# Side-chain changes in a nanobody designed against ferrous iron transport protein B

The target is ferrous iron transport protein B from Bacillota, possibly a single domain of it.

Target sequence: MTINIALAGNPNSGKSTLFNALTGANQYVGNWPGVTVEKKTGRYKNDKDVFFTDLPGIYSLSPYTLEEVVSRDFLLNEHPDVIIDVVDASNVERNLYLATQLIEIGIPLILALNMIDVVEKNGDTIDTKKN

Starting nanobody, numbered sequentially: QVQLQESGGGLVQPGGSLRLSCAASGLTLILLIMGWFRQAPGKEREFVAMISMSSGRTDYADSVKGRFTISRDNGKNTVYLQMDSLKPEDTAVYYCAARELRLVNGEIRVSPISWGQGTQVTVSS

Predicted structure:
Amino acid sequence: MTINIALAGNPNSGKSTLFNALTGANQYVGNWPGVTVEKKTGRYKNDKDVFFTDLPGIYSLSPYTLEEVVSRDFLLNEHPDVIIDVVDASNVERNLYLATQLIEIGIPLILALNMIDVVEKNGDTIDTKKN
Amino acid sequence: QVQLQESGGGLVQPGGSLRLSCAASGLTLILLIMGWFRQAPGKEREFVAMISMSSGRTDYADSVKGRFTISRDNGKNTVYLQMDSLKPEDTAVYYCAARELRLVNGEIRVSPISWGQGTQVTVSS
Repeated sequence: MTINIALAGNPNSGKSTLFNALTGANQYVGNWPGVTVEKKTGRYKNDKDVFFTDLPGIYSLSPYTLEEVVSRDFLLNEHPDVIIDVVDASNVERNLYLATQLIEIGIPLILALNMIDVVEKNGDTIDTKKN
Repeated sequence: QVQLQESGGGLVQPGGSLRLSCAASGLTLILLIMGWFRQAPGKEREFVAMISMSSGRTDYADSVKGRFTISRDNGKNTVYLQMDSLKPEDTAVYYCAARELRLVNGEIRVSPISWGQGTQVTVSS
């Protein structure tokens, strides 16, 4: 009876900082199958039924890089319940290309802006603006 | 906050079938999972079945596997519990349950379980 959430975003968007804040010590680290790209999964520190997968930082879902391929394959094959696209508010326009491709997957999508500051202040929350 | 409306309970003979329905309304952001719990008199509420509203992934209590089937209606925020081969021990109040993403003070949170009012299922000869 689990809820599975994928974290997506551009490189350096604050996605990994948010992942660490949400999961704390409840992380499991390995590699994506068949490649040396790091895979992080973790349980939400405040709810044992909520799990996060921290996708590699990417700029698109085009199958050009290993990071893009593993991210696209995960979303299409594992089908998380929701995607949170972590966006650095100073670079929103750069991030929109990824967001449009994530929408096309058909999994519910939430854009999360300025999440590092919100997480540090509250520890348990994600600030959002709908795009 | 999501509001849940159950229907379909009733009296049925052992070996019979019933179909429960639950419709969700009043969502704040995204409906994540829906399912069913049940509570017999003098017992704690127990898990029966769950379905992901996004992926259709299901989970069942061992006591109902092979007899109960949870399903969802595409685009209606509605789930069904098909209960076949009913036994007297299935007699209980059946509660619809849901978890959603909610917006609380400008922040997204995964809600605690939201509950319907319940519908009585009685399996008796």

All structures and outcomes described here are computed, and none has been confirmed by experiment.

## 1. I30W and D59N

The first candidate changes binder I30, which rests against target P108 and I110 from CDR1, and D59, which grazes target M1 from CDR2. It is predicted to lower affinity. W30 meets target P108 and E120 but loses I110, N59 makes no lasting contact, and the binder shifts. The indole may be too large for this hydrophobic patch, although the two changes cannot be separated.

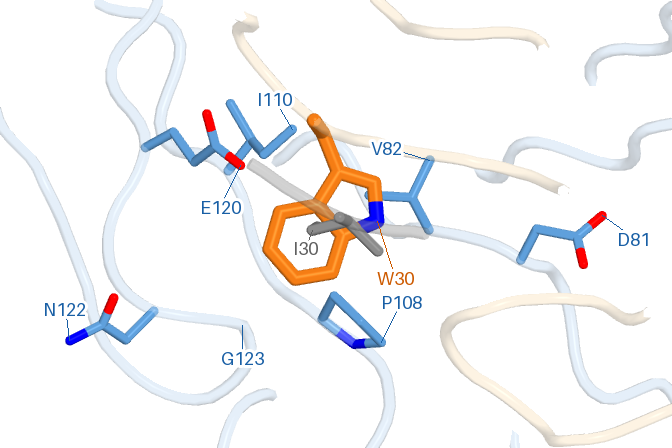
The I30W change near target V82, P108, I110 and E120, with the old side chain gray, the new one orange and the target blue. Each close-up shows one of several predicted models, with close polar atoms joined by dashes; only those that persist from model to model count as bonds in the text.

## 2. R57T and L101M

Binder R57 in CDR2 forms a salt bridge with target D81 and a hydrogen bond to the T2 backbone, while L101 in CDR3 touches target V82. Next to the parent sequence, this candidate is expected to bind worse. M101 adds target I5 and I110, but T57 has no stable partner. Losing arginine's charge and reach probably outweighs the added hydrophobic contact.

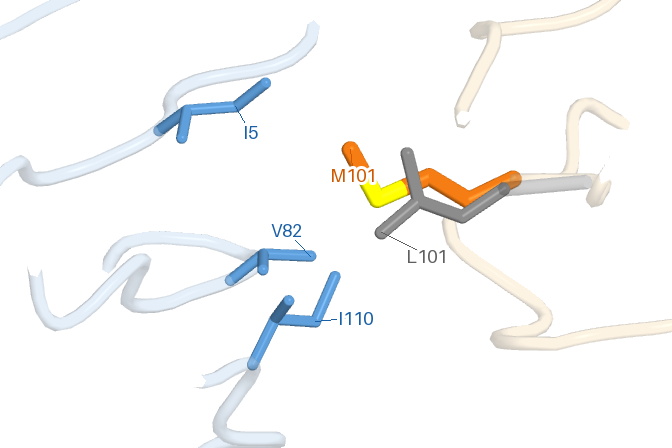
The L101M change beside target I5, V82 and I110.

## 3. I30V and R109Y

Binder I30 lies against target P108 and I110, and R109 in CDR3 only brushes target T125. Predicted affinity goes up, and this candidate becomes the parent sequence. V30 keeps both partners and adds target V82, while Y109 just reaches target Y44. Nearby, binder I108 gains target L22 and I84, and binder V110 gains a backbone hydrogen bond to Y44. The smaller valine may let the loops seat more closely, but either change could be responsible.

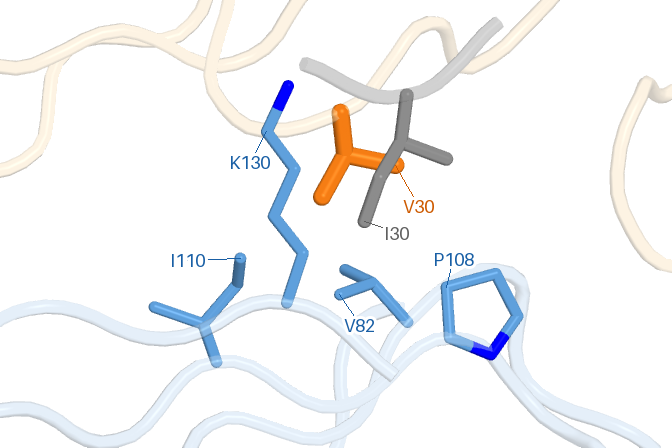
The I30V change beside target V82, P108 and I110.

## 4. S54I

Binder S54 in CDR2 sits against target D81 and P108. The change is predicted to be strongly affinity-lowering, and no reliable binding arrangement emerges. A branched hydrophobic side chain may be hard to accommodate where a small polar one adjoins an aspartate.

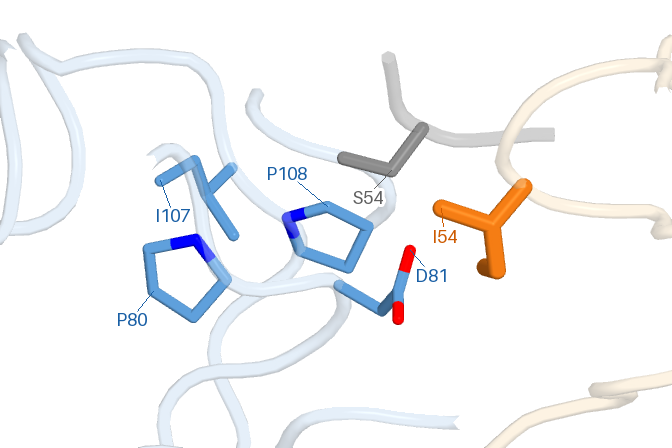
The S54I change near target P80, D81, I107 and P108.

## 5. L29R and L101P

Binder L29 in CDR1 lightly touches target I110, and L101 skims target I5, V82 and I84. Compared with the parent sequence, the modelled binding is far worse. R29 meets target K130, P101 meets I110, and the binder moves, losing the backbone bond from its V110 to target Y44. Arginine beside lysine may be repulsive, and proline may distort CDR3.

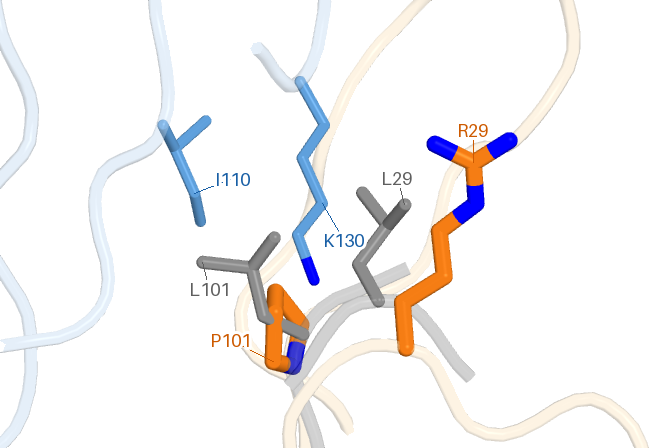
The L29R and L101P changes near target I110 and K130, with the old binder laid onto the new pose.

## 6. I51L and R99H

Binder I51 in CDR2 has only marginal contact with target M1, whereas R99 in CDR3 lies along target I3 and forms a salt bridge with D47. Predicted affinity falls sharply, and the complex cannot be modelled with confidence. Histidine is shorter than arginine and mostly neutral, so a lost salt bridge is a plausible cause, though I51L may contribute.

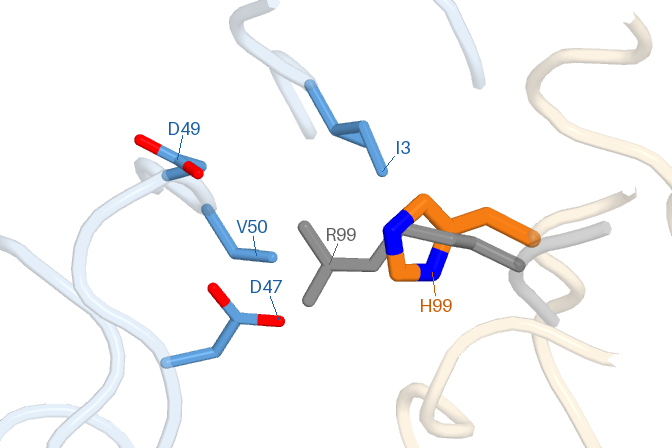
The R99H change near target I3, D47, D49 and V50.

## 7. I108G

Binder I108 in CDR3 nestles against target L22 and I84. This single change is predicted to reduce affinity greatly. G108 holds no contact, the binder shifts, and its V110 separates from target Y44. The isoleucine appears to be a hydrophobic anchor, and glycine probably both empties that site and loosens the loop.

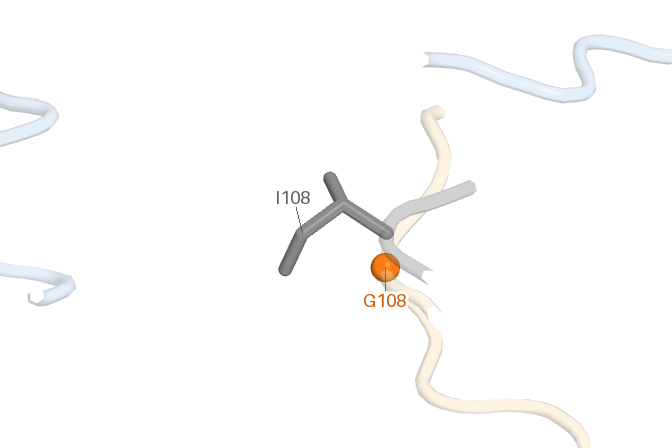
The I108G change, with the old binder laid onto the new pose and no target residue close enough to be drawn.

## 8. V30I and L32M

In CDR1, binder V30 contacts target V82, P108 and I110, and L32 contacts target I3 and V82. The candidate is expected to bind far worse than the parent sequence. The restored I30 retains only I110, while M32 keeps leucine's partners and adds target D81. The binder shifts and loses its backbone bond to target Y44. This patch may have little room for longer side chains, though neither change is tested alone.

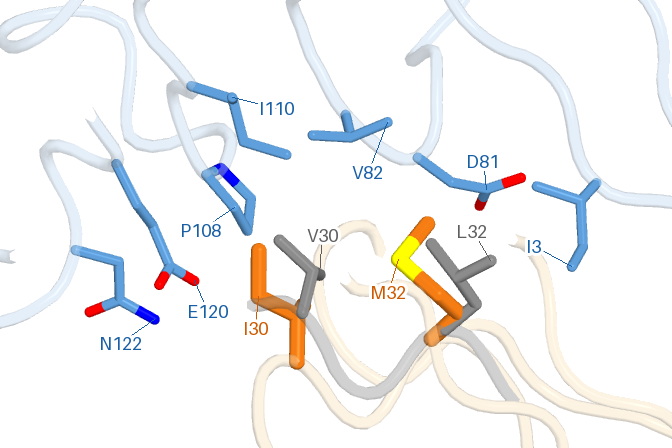
The V30I and L32M changes near target I3, D81, V82, P108 and I110.

## 9. T28Q

Binder T28 in CDR1 has no persistent contact with the target. Computed affinity rises, and the change is carried into the parent sequence. Q28 also lacks a stable partner, and binder V30 loses target I110, so the contacts do not explain the gain.

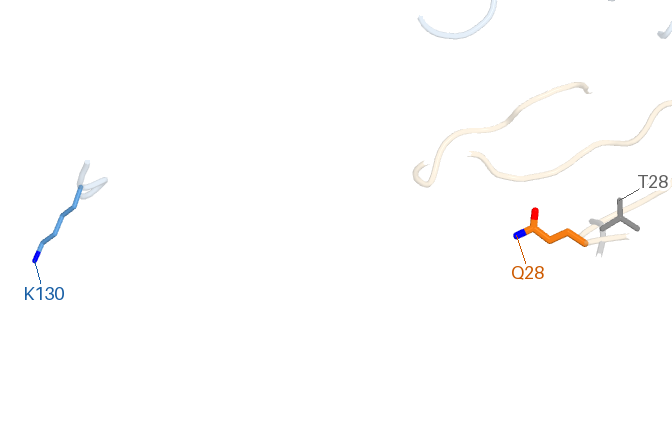
The T28Q change near target K130.

## 10. R99V

Binder R99, which contacts target I3 and pairs with D47, is now changed alone. The prediction is a severe loss of affinity, with no dependable pose. Valine offers neither the length nor the charge to pair with the aspartate. Together with the histidine candidate, this suggests that the interface relies on arginine here.

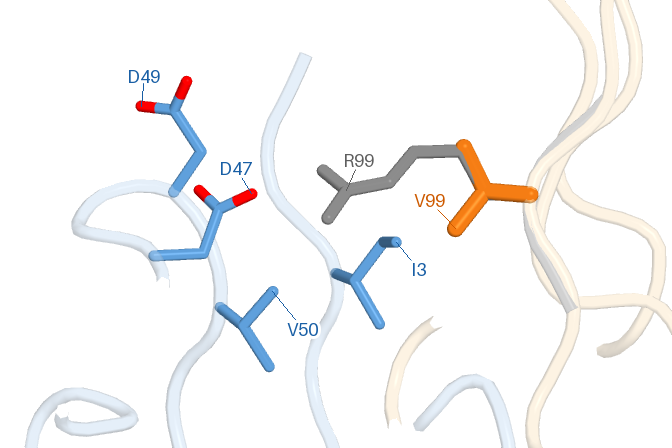
The R99V change near target I3, D47, D49 and V50, with the variant laid onto the earlier design's pose.

## 11. S52H and T58Y

In CDR2, binder S52 hydrogen-bonds to target D81, and T58 grazes target M1. This candidate is predicted to bind better than the parent sequence and replaces it. H52 keeps the D81 bond and adds contact with M1, while Y58 remains peripheral. Binder S54 trades its backbone bond to target P80 for a bond to H79, and binder R57 moves from the target backbone at T2 to that at E78. The imidazole may help by combining hydrogen bonding with a broader surface, but its effect is not isolated.

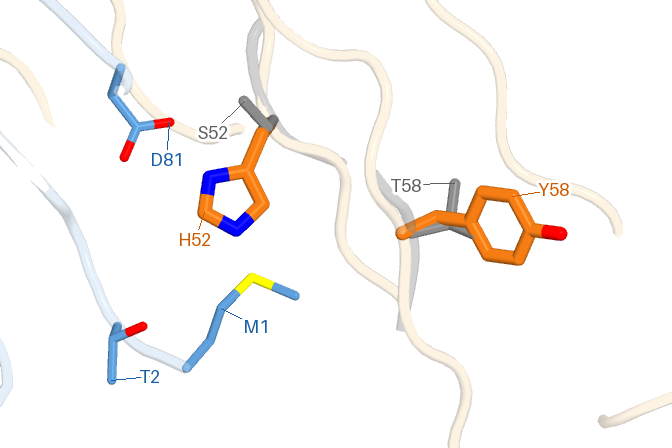
The S52H and T58Y changes near target M1, T2 and D81, with the old binder laid onto the new pose.

## 12. L29N and V30Y

Binder L29 now rests on target I110, and V30 on P108 and I110. Predicted affinity drops steeply. N29 loses its contact, whereas Y30 keeps both of valine's partners. In CDR2, the bonds to target H79 and the E78 backbone disappear, although binder R57 gains a salt bridge with D81. Lost hydrophobic contact at 29 and crowding at 30 are both plausible causes.

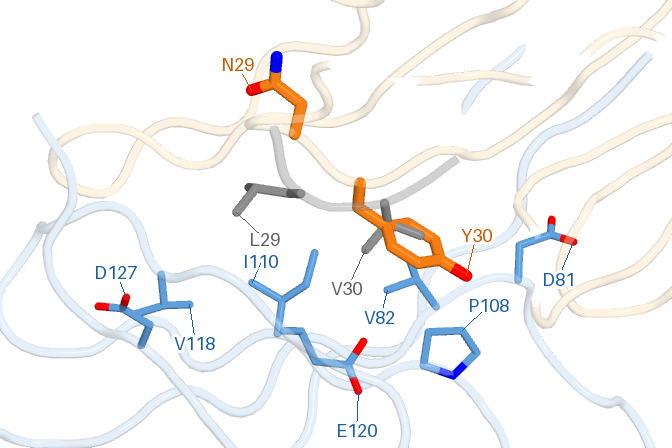
The V30Y and L29N changes near target V82, P108, I110 and V118.

## 13. V110I

Binder V110 in CDR3 contacts target Y44 and V50 and makes a backbone hydrogen bond to Y44. The change is predicted to roughly preserve affinity, and the parent sequence is retained. The isoleucine keeps these interactions and reaches target I5, while binder L101 loses target V82. The site seems to tolerate an extra carbon without benefiting from it.

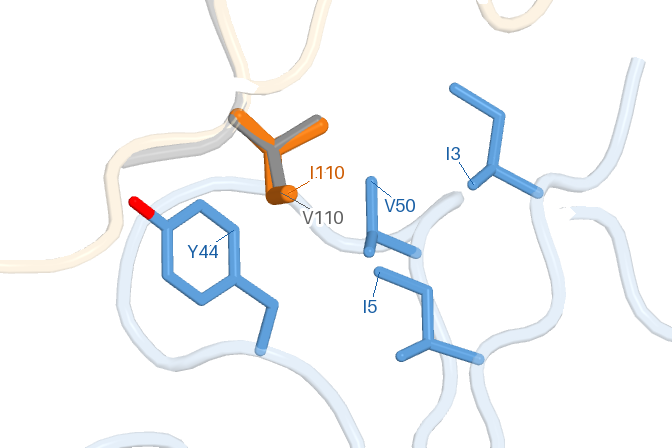
The V110I change beside target I3, I5, Y44 and V50.

## 14. S54M and L103M

Binder S54 hydrogen-bonds to target H79 and touches P108, while L103 in CDR3 contacts target V118. Against the parent sequence, expected binding is much worse. Both methionines keep the nonpolar contacts, but the H79 bond is lost, as are the contacts of binder S55 with H79 and binder R57 with the E78 backbone. As with S54I, a larger nonpolar residue probably disturbs this polar region, although L103M may share the cost.

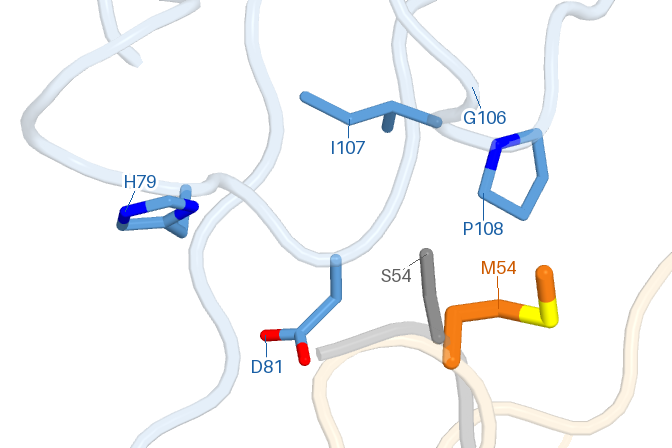
The S54M change near target H79, D81 and P108.

## 15. L29G and Y109G

Binder L29 lies against target I110, and Y109 has slight contact with target Y44. Modelled affinity goes down. G29 loses I110, G109 remains marginal, and binder I108 loses target L22, despite small gains elsewhere. Removing the leucine and making both loops more flexible could each account for the decline.

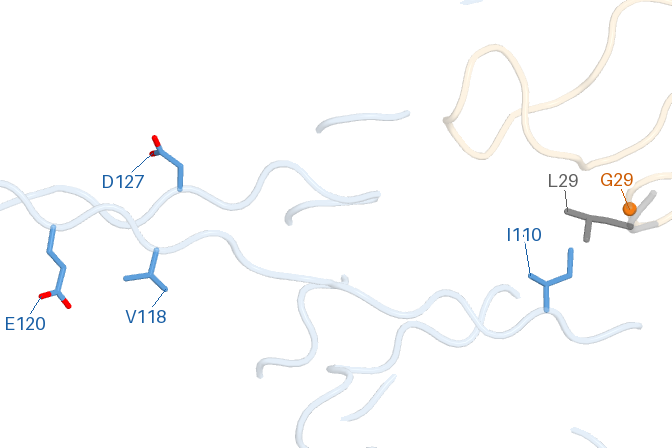
The L29G change near target I110, V118, E120 and D127.

## What the target favors

The best design is candidate 11, which carries T28Q, I30V, S52H, T58Y and R109Y and is predicted to bind far better than the starting nanobody, with a confidently modelled interface.

Final sequence: QVQLQESGGGLVQPGGSLRLSCAASGLQLVLLIMGWFRQAPGKEREFVAMIHMSSGRYDYADSVKGRFTISRDNGKNTVYLQMDSLKPEDTAVYYCAARELRLVNGEIYVSPISWGQGTQVTVSS

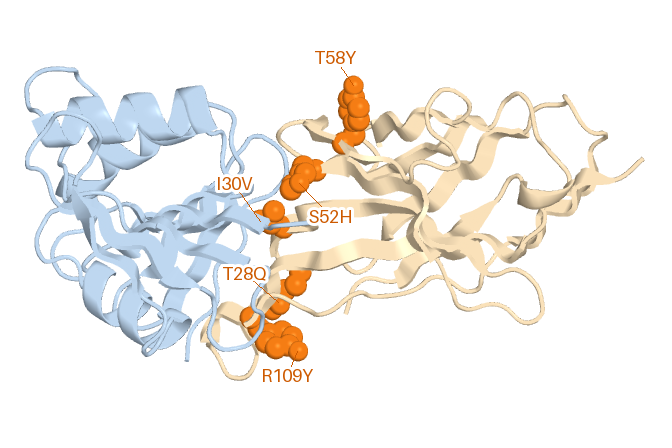
The final complex, with the target pale blue, the binder pale orange and the side chains that differ from the start as orange spheres.

The predictions favor aliphatic side chains over the target's hydrophobic strands. Binder I108 anchors against target L22 and I84, while valine or isoleucine at binder 110 covers target V50 and bonds through its backbone to Y44. Binder L29, V30, L32, I33 and L101 cover target I3, V82, P108 and I110 between them, with compact valine the apparent preference at 30.

At the polar edges, the predictions favor binder R99 paired with target D47, H52 bonded to target D81, a small serine at 54 beside target H79, and R57 reaching the target backbone at E78 and H79.

The changes to avoid are removing the side chain at binder 108, shortening and neutralizing R99, and placing a large hydrophobic residue at 54. On weaker evidence from paired changes, the predictions also disfavor aromatic residues at 30 and the replacement of L29 or R57.